Side-chain swaps in a minibinder against a TorD family chaperone

The target was a molecular chaperone of the TorD family from Adlercreutzia.

Target sequence: MRGASTICENVTAFGELSPMALAALADGFELLSVSFAFPVKELAEALTSGAFQSDADTCLKELGAGGAPEFVVANDEKQLFASMKKEFSRLYHSPGRLSILYLYESAFLFVERGAEGYPTLFANPITNSVETIMKEAAFLPETAHREPVDSIWQECDLMRHLLTQALARRLSKEEKGDTEVLSWLSRAELFGREHVATWMADFMRATIECAQIPAYRYFAQIGQRIIYYLENVLRNTELPPARI

Starting binder, the initial reference: RKEFLMKIRIIKIREELEDFLEDNPDEEDWEEQAEELFEELVVEYGIEEEDEEEAEEVFEEVLEEAEEERE

All structures and effects described here came from computation, and none was measured by experiment.

The first variant was Phe4Tyr. In the binder's first helix, Phe4 lay among target Leu31, Val34, Leu43, Ala46, Ala51 and Phe52, with its backbone hydrogen-bonded to target Asp55. The variant was predicted to bind less strongly than the reference and was dropped. Tyrosine kept the same partners, so the contacts alone did not explain the loss. Its hydroxyl was probably costly to bury in such a hydrophobic pocket.

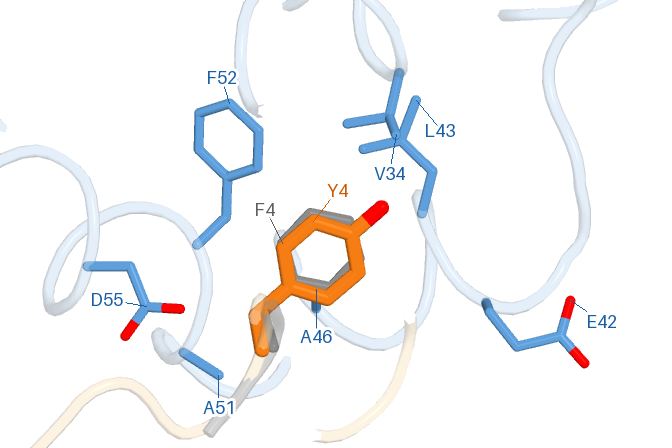
Phe4Tyr among target Val34, Leu43, Ala46 and Phe52, with the old side chain gray, the new one orange and target residues blue. Each close-up shows one of several predicted models, with close polar atoms joined by dashes; a bond that most other predictions lack is treated as absent in the text.

Next came Glu3Phe/Ile8Thr, also in the first helix. Glu3 had made a backbone hydrogen bond to target Asp55, and Ile8 had rested against target Val34. With these swaps introduced, predicted affinity fell sharply, and the reference stood. The binder settled in a different pose, with Phe3 against target Glu42 and Leu43, and Thr8 touching target Met20 and hydrogen-bonding to Asp27. Either the new aromatic ring or the smaller, more polar residue at position 8 could have favored the shift.

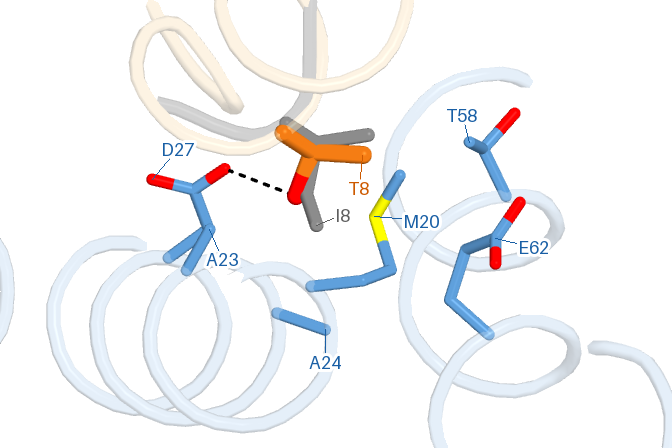
Ile8Thr near target Met20 and Asp27, with the old binder overlaid on the variant's pose.

Asp23Arg/Glu44Asp changed both the first and second helices. Asp23 had sat near the like charge of target Glu142, while Glu44 formed a salt bridge with target Arg160 and hydrogen bonds with His161 and Gln165. The model indicated that engagement with the target would be enhanced, and this variant became the reference. Arg23 lay against Glu142, and Asp44 kept the old interactions while adding a backbone hydrogen bond to Arg160. Binder Lys12 lost its salt bridge to target Glu30 but also its unfavorable proximity to Arg160. Relief of repulsion and a closer fit at position 44 were both plausible causes.

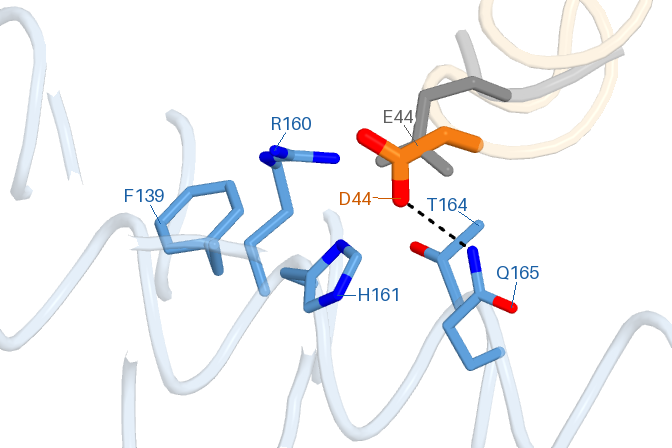
Glu44Asp beside target Arg160, His161 and Gln165.

Lys2Gly removed a side chain from the binder's N-terminal loop that had leaned on target Asp27 and formed a salt bridge with it. Carrying this swap, the binder formed a modelled interaction that roughly matched the reference, which was retained. Gly2 only grazed target Asp55, and binder Asp44 gained contact with target His161. The lost salt bridge may have been worth little, as is common for ion pairs exposed to water.

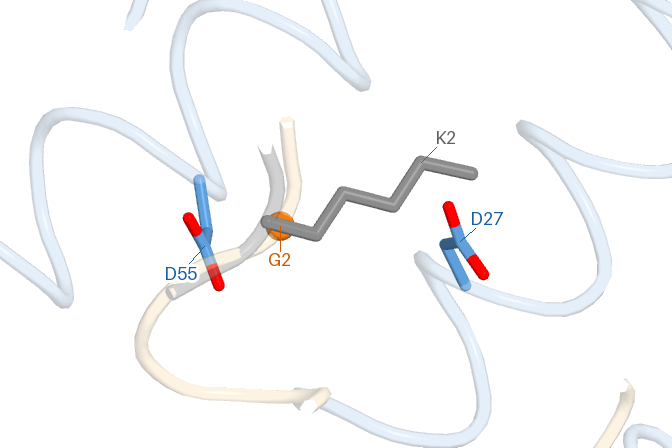
Lys2Gly near target Asp27 and Asp55.

Leu5Phe enlarged a first-helix residue that had touched target Asp27, Glu30 and Leu31 and made a backbone hydrogen bond to Asp55. The bottom line was that predicted binding was essentially unaffected, and leucine stayed. Phe5 kept those interactions and also pressed against Asp55, while binder Lys2 lost its packing against Asp27. This partly polar edge of the pocket seemed to have room for a ring without rewarding it.

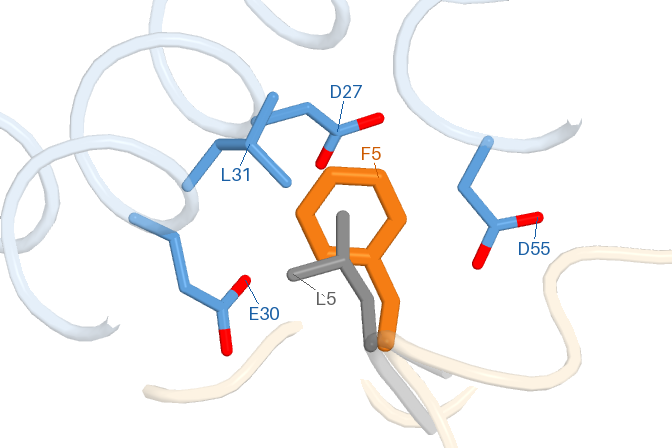
Leu5Phe beside target Asp27, Glu30, Leu31 and Asp55.

In Phe4Met/Arg9Glu, the swaps replaced the ring in the hydrophobic pocket and a first-helix arginine that had formed salt bridges with target Asp27 and Glu30. The variant was predicted to bind far less strongly than the reference and was discarded. It could not be placed reliably on the target, so no new contacts could be read. Flexible methionine may have filled the pocket poorly, and glutamate would have faced an acidic patch, but these effects were not separated.

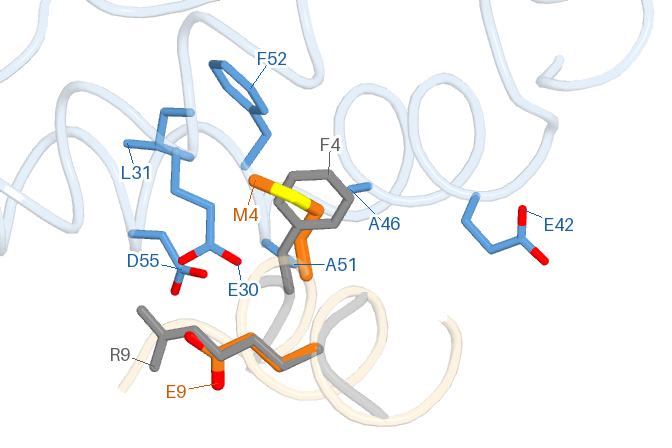
Phe4Met/Arg9Glu overlaid on the reference pose, near target Glu30, Leu31 and Phe52.

Glu3Asn/Lys7Asn neutralized two charges in the first helix. Glu3 had bonded to target Asp55 through its backbone, and Lys7 had formed a salt bridge with target Glu45. Computed affinity held steady, and the swaps were not kept. Asn3 preserved the backbone bond, which needs no particular side chain, while Asn7 merely brushed target Glu42. The bridge to Glu45 appeared dispensable, at least in this pairing.

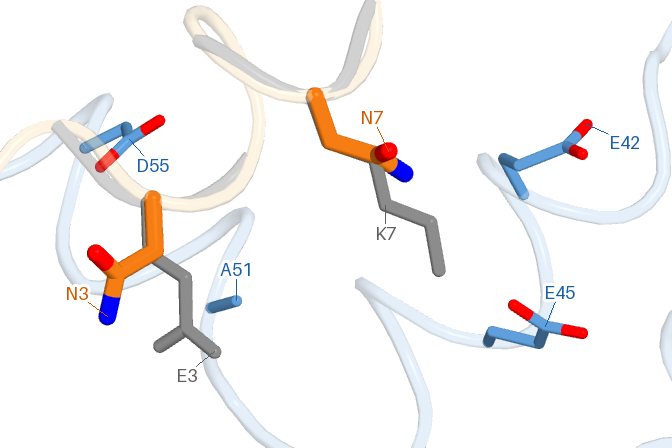
Glu3Asn/Lys7Asn near target Glu42, Glu45 and Asp55.

Phe4Ser/Ile8Arg altered the pocket residue along with the isoleucine one turn away, both of which had touched target Val34. Engagement was predicted to be severely impaired, and the reference was unchanged. The model found no dependable binding arrangement. Serine would have left the pocket largely empty and arginine would have brought a charge to a nonpolar contact, either of which could have caused the loss.

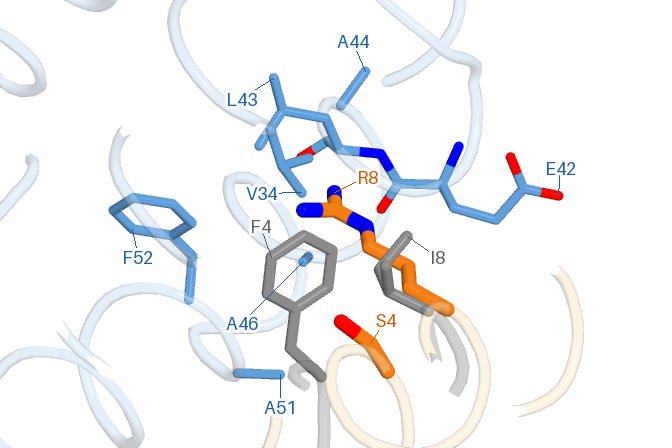
Phe4Ser/Ile8Arg overlaid on the reference pose, near target Val34, Leu43 and Phe52.

Asp44Asn removed the charge from the second-helix residue that had interacted with target Arg160, His161 and Gln165. The modelled interaction was about as strong as that of the reference, so aspartate remained. Asn44 gave up the salt bridge to Arg160 but kept the backbone bond to it and the hydrogen bond to Gln165, and it now rested against His161 instead of hydrogen-bonding to it. Binder Arg23 lost contact with target Glu142. A short polar side chain seemed sufficient at position 44, even without a charge.

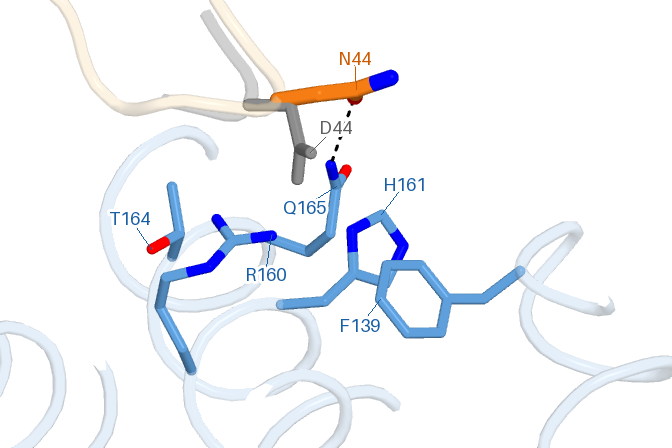
Asp44Asn beside target Arg160, His161 and Gln165.

Lys2Arg/Arg23Phe changed the loop lysine paired with target Asp27 and the arginine lying against target Glu142. On balance, predicted binding was unaffected, and neither swap was adopted. Arg2 formed salt bridges with target Asp27 and Glu62, hydrogen-bonded to Thr58 and touched Asp55 and Cys59, whereas Phe23 hardly reached Glu142. A gain and a loss may have cancelled, or both sites may have been fairly indifferent, as glycine had already suggested for position 2.

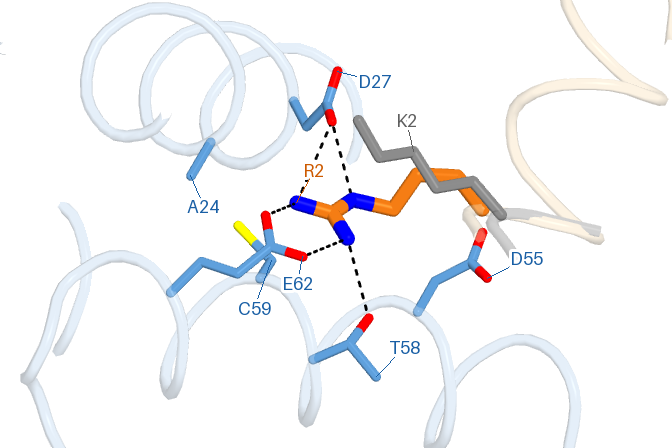
Lys2Arg among target Asp27, Thr58, Cys59 and Glu62.

Arg1Lys/Phe4Tyr combined a swap at the binder's N-terminus, which had only skimmed target Asp55, with tyrosine in place of the pocket phenylalanine. The variant was computed to bind less strongly than the reference and was set aside. Lys1 remained marginal, and Tyr4 lacked the contact with target Leu43. Binder Asp44 also lost its salt bridge to target Arg160 and hydrogen bond to His161, and binder Arg23 left target Glu142. Tyrosine was the likelier cause, since it had lowered predicted binding on its own.

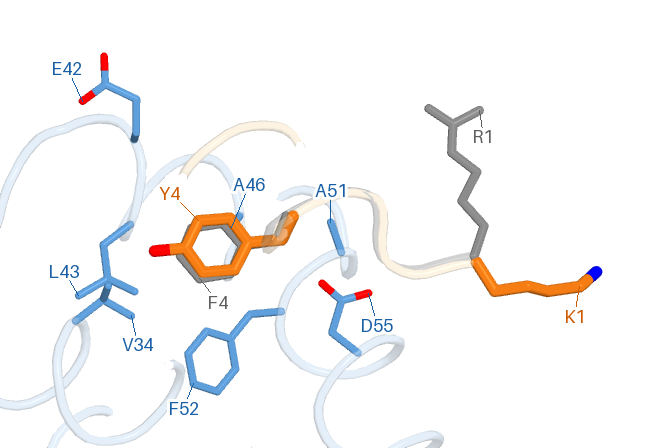
Arg1Lys/Phe4Tyr near target Leu43, Phe52 and Asp55.

Ile8Leu/Arg9Tyr changed the residue resting on target Val34 and its neighbor, which had bridged to target Asp27 and Glu30. With the pair introduced, predicted affinity stayed level, and the reference was kept. Leu8 touched both Val34 and Glu30, while Tyr9 hydrogen-bonded to Asp27 and lay against Glu30. Binder Lys12 regained its salt bridge to Glu30, which may have helped make up for the missing arginine.

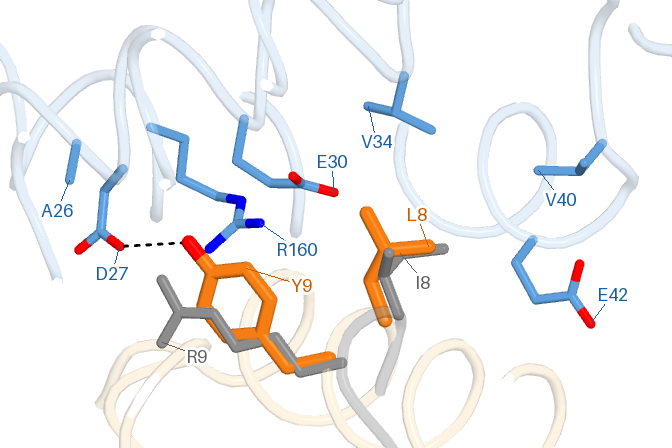
Ile8Leu/Arg9Tyr beside target Asp27, Glu30 and Val34.

Glu3Asn/Arg9Tyr replaced the residue whose backbone bonded to target Asp55 and, again, the arginine facing target Asp27 and Glu30. Engagement was expected to be preserved, and the variant was not carried forward. Asn3 kept the backbone bond, and Tyr9 repeated its contacts with Asp27 and Glu30. Binder Lys12 formed salt bridges with target Glu30 and Asp157, although binder Ile8 slipped off target Val34. Position 9 apparently did not need a positive charge when it could still hydrogen-bond and a lysine was nearby.

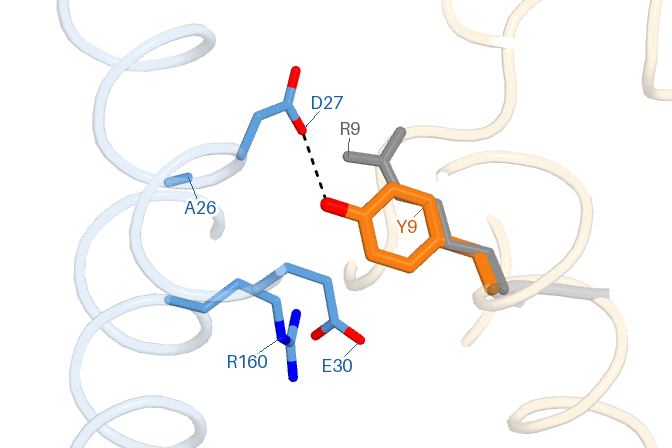
Arg9Tyr beside target Asp27 and Glu30.

Phe4Asn/Leu5Val changed the pocket residue and the adjacent leucine, which had both touched target Leu31 and made backbone bonds to Asp55. The predicted interaction was much weaker than that of the reference, and the pair was rejected. No trustworthy pose emerged. A small polar residue would be a poor match for the pocket, and valine is shorter and less helix-favoring than leucine, so both swaps may have contributed.

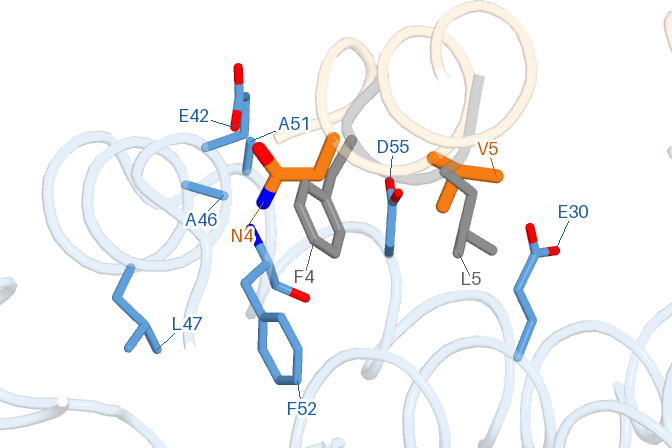
Phe4Asn/Leu5Val overlaid on the reference pose, near target Glu30, Phe52 and Asp55.

Gly46Arg added a side chain in the loop after the binder's second helix, where glycine had made only slight contact with target Thr164. The computed result was improved binding, and this variant became the reference. Arg46 lay along target Ala23, Thr164 and Leu167 and formed a salt bridge with Asp27. Binder Lys2 also gained contacts with target Asp55, Thr58 and Cys59. Arginine probably suited the site because its long stem could cover unused nonpolar surface while its charged tip reached the aspartate.

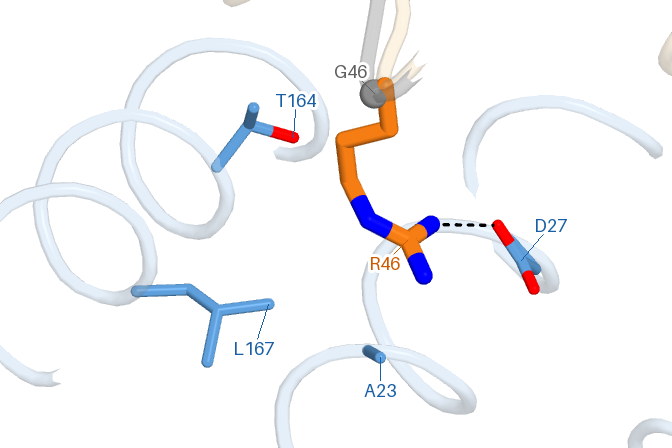
Gly46Arg among target Ala23, Asp27, Thr164 and Leu167.

Ile8Val/Lys12Met returned to the first helix, where Ile8 had touched target Val34 and Lys12 had lain just within reach of target Ser33, Val34 and Asp157. The variant was predicted to bind far less strongly than the reference and was dropped. Its position on the target was uncertain, and the modest contacts at stake did not explain so large a loss. Less bulk at position 8 or the loss of a positive charge near acidic target residues may have mattered.

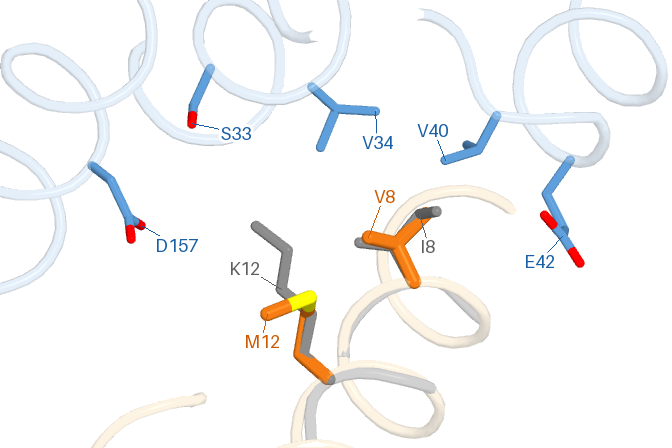
Ile8Val/Lys12Met overlaid on the reference pose, near target Ser33, Val34 and Asp157.

Glu3Met/Ile8Trp put methionine at the backbone contact with target Asp55 and a large ring in place of the isoleucine on target Val34. Modelled affinity held about steady, and the reference stood. Met3 kept the backbone bond, and Trp8 spread across target Glu30, Val34 and Val40. The site seemed open enough to accept extra bulk, though the wider contact brought no evident gain.

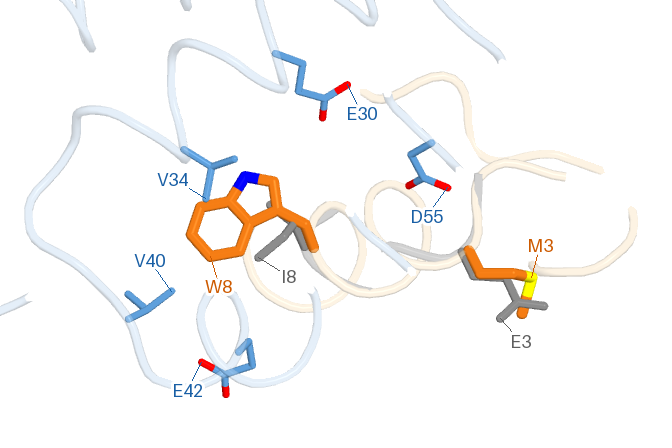
Glu3Met/Ile8Trp near target Glu30, Val34, Val40 and Asp55.

The best design overall carried Asp23Arg/Glu44Asp/Gly46Arg. It had a confidently modelled interface and was predicted to bind far better than the starting binder.

Final sequence: RKEFLMKIRIIKIREELEDFLERNPDEEDWEEQAEELFEELVVDYRIEEEDEEEAEEVFEEVLEEAEEERE

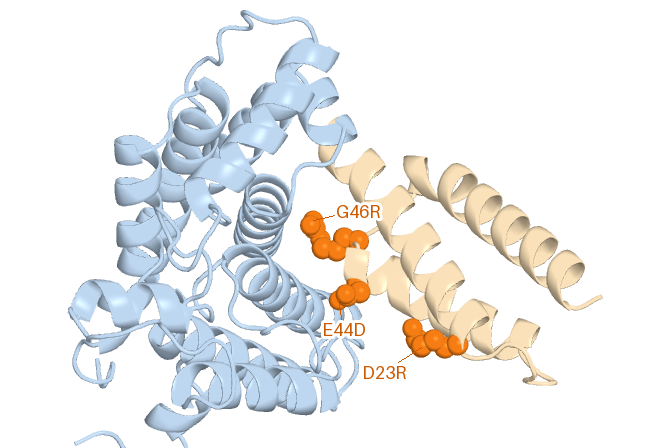
The final complex, with the target pale blue, the binder pale orange and side chains that differ from the start shown as orange spheres.

The predictions favored a binder anchored by Phe4 in the target's hydrophobic pocket of Leu31, Val34, Leu43, Ala46, Ala51 and Phe52, with the backbone of binder residues 3 to 5 hydrogen-bonded to target Asp55. Even tyrosine was disfavored at position 4, and methionine, serine and asparagine, each tried alongside another swap, went with large predicted losses. Beside this anchor, position 5 accepted leucine or phenylalanine. Position 8 accepted isoleucine, leucine or tryptophan, whereas valine, threonine and arginine appeared only in pairs that fared much worse.

Away from the pocket, the predictions favored arginine at binder position 46, spanning target Thr164, Leu167 and Asp27. They also favored a short polar residue at 44, facing target Arg160, His161 and Gln165, together with a non-acidic residue at 23, near target Glu142. Arginine or tyrosine served at position 9, and positions 2, 3 and 7 tolerated several changes. The modelled results argued against making the anchor more polar, and more tentatively against shrinking its hydrophobic neighbors, removing binder Lys12 or pointing acidic side chains at target Asp27, Glu30 and Glu142.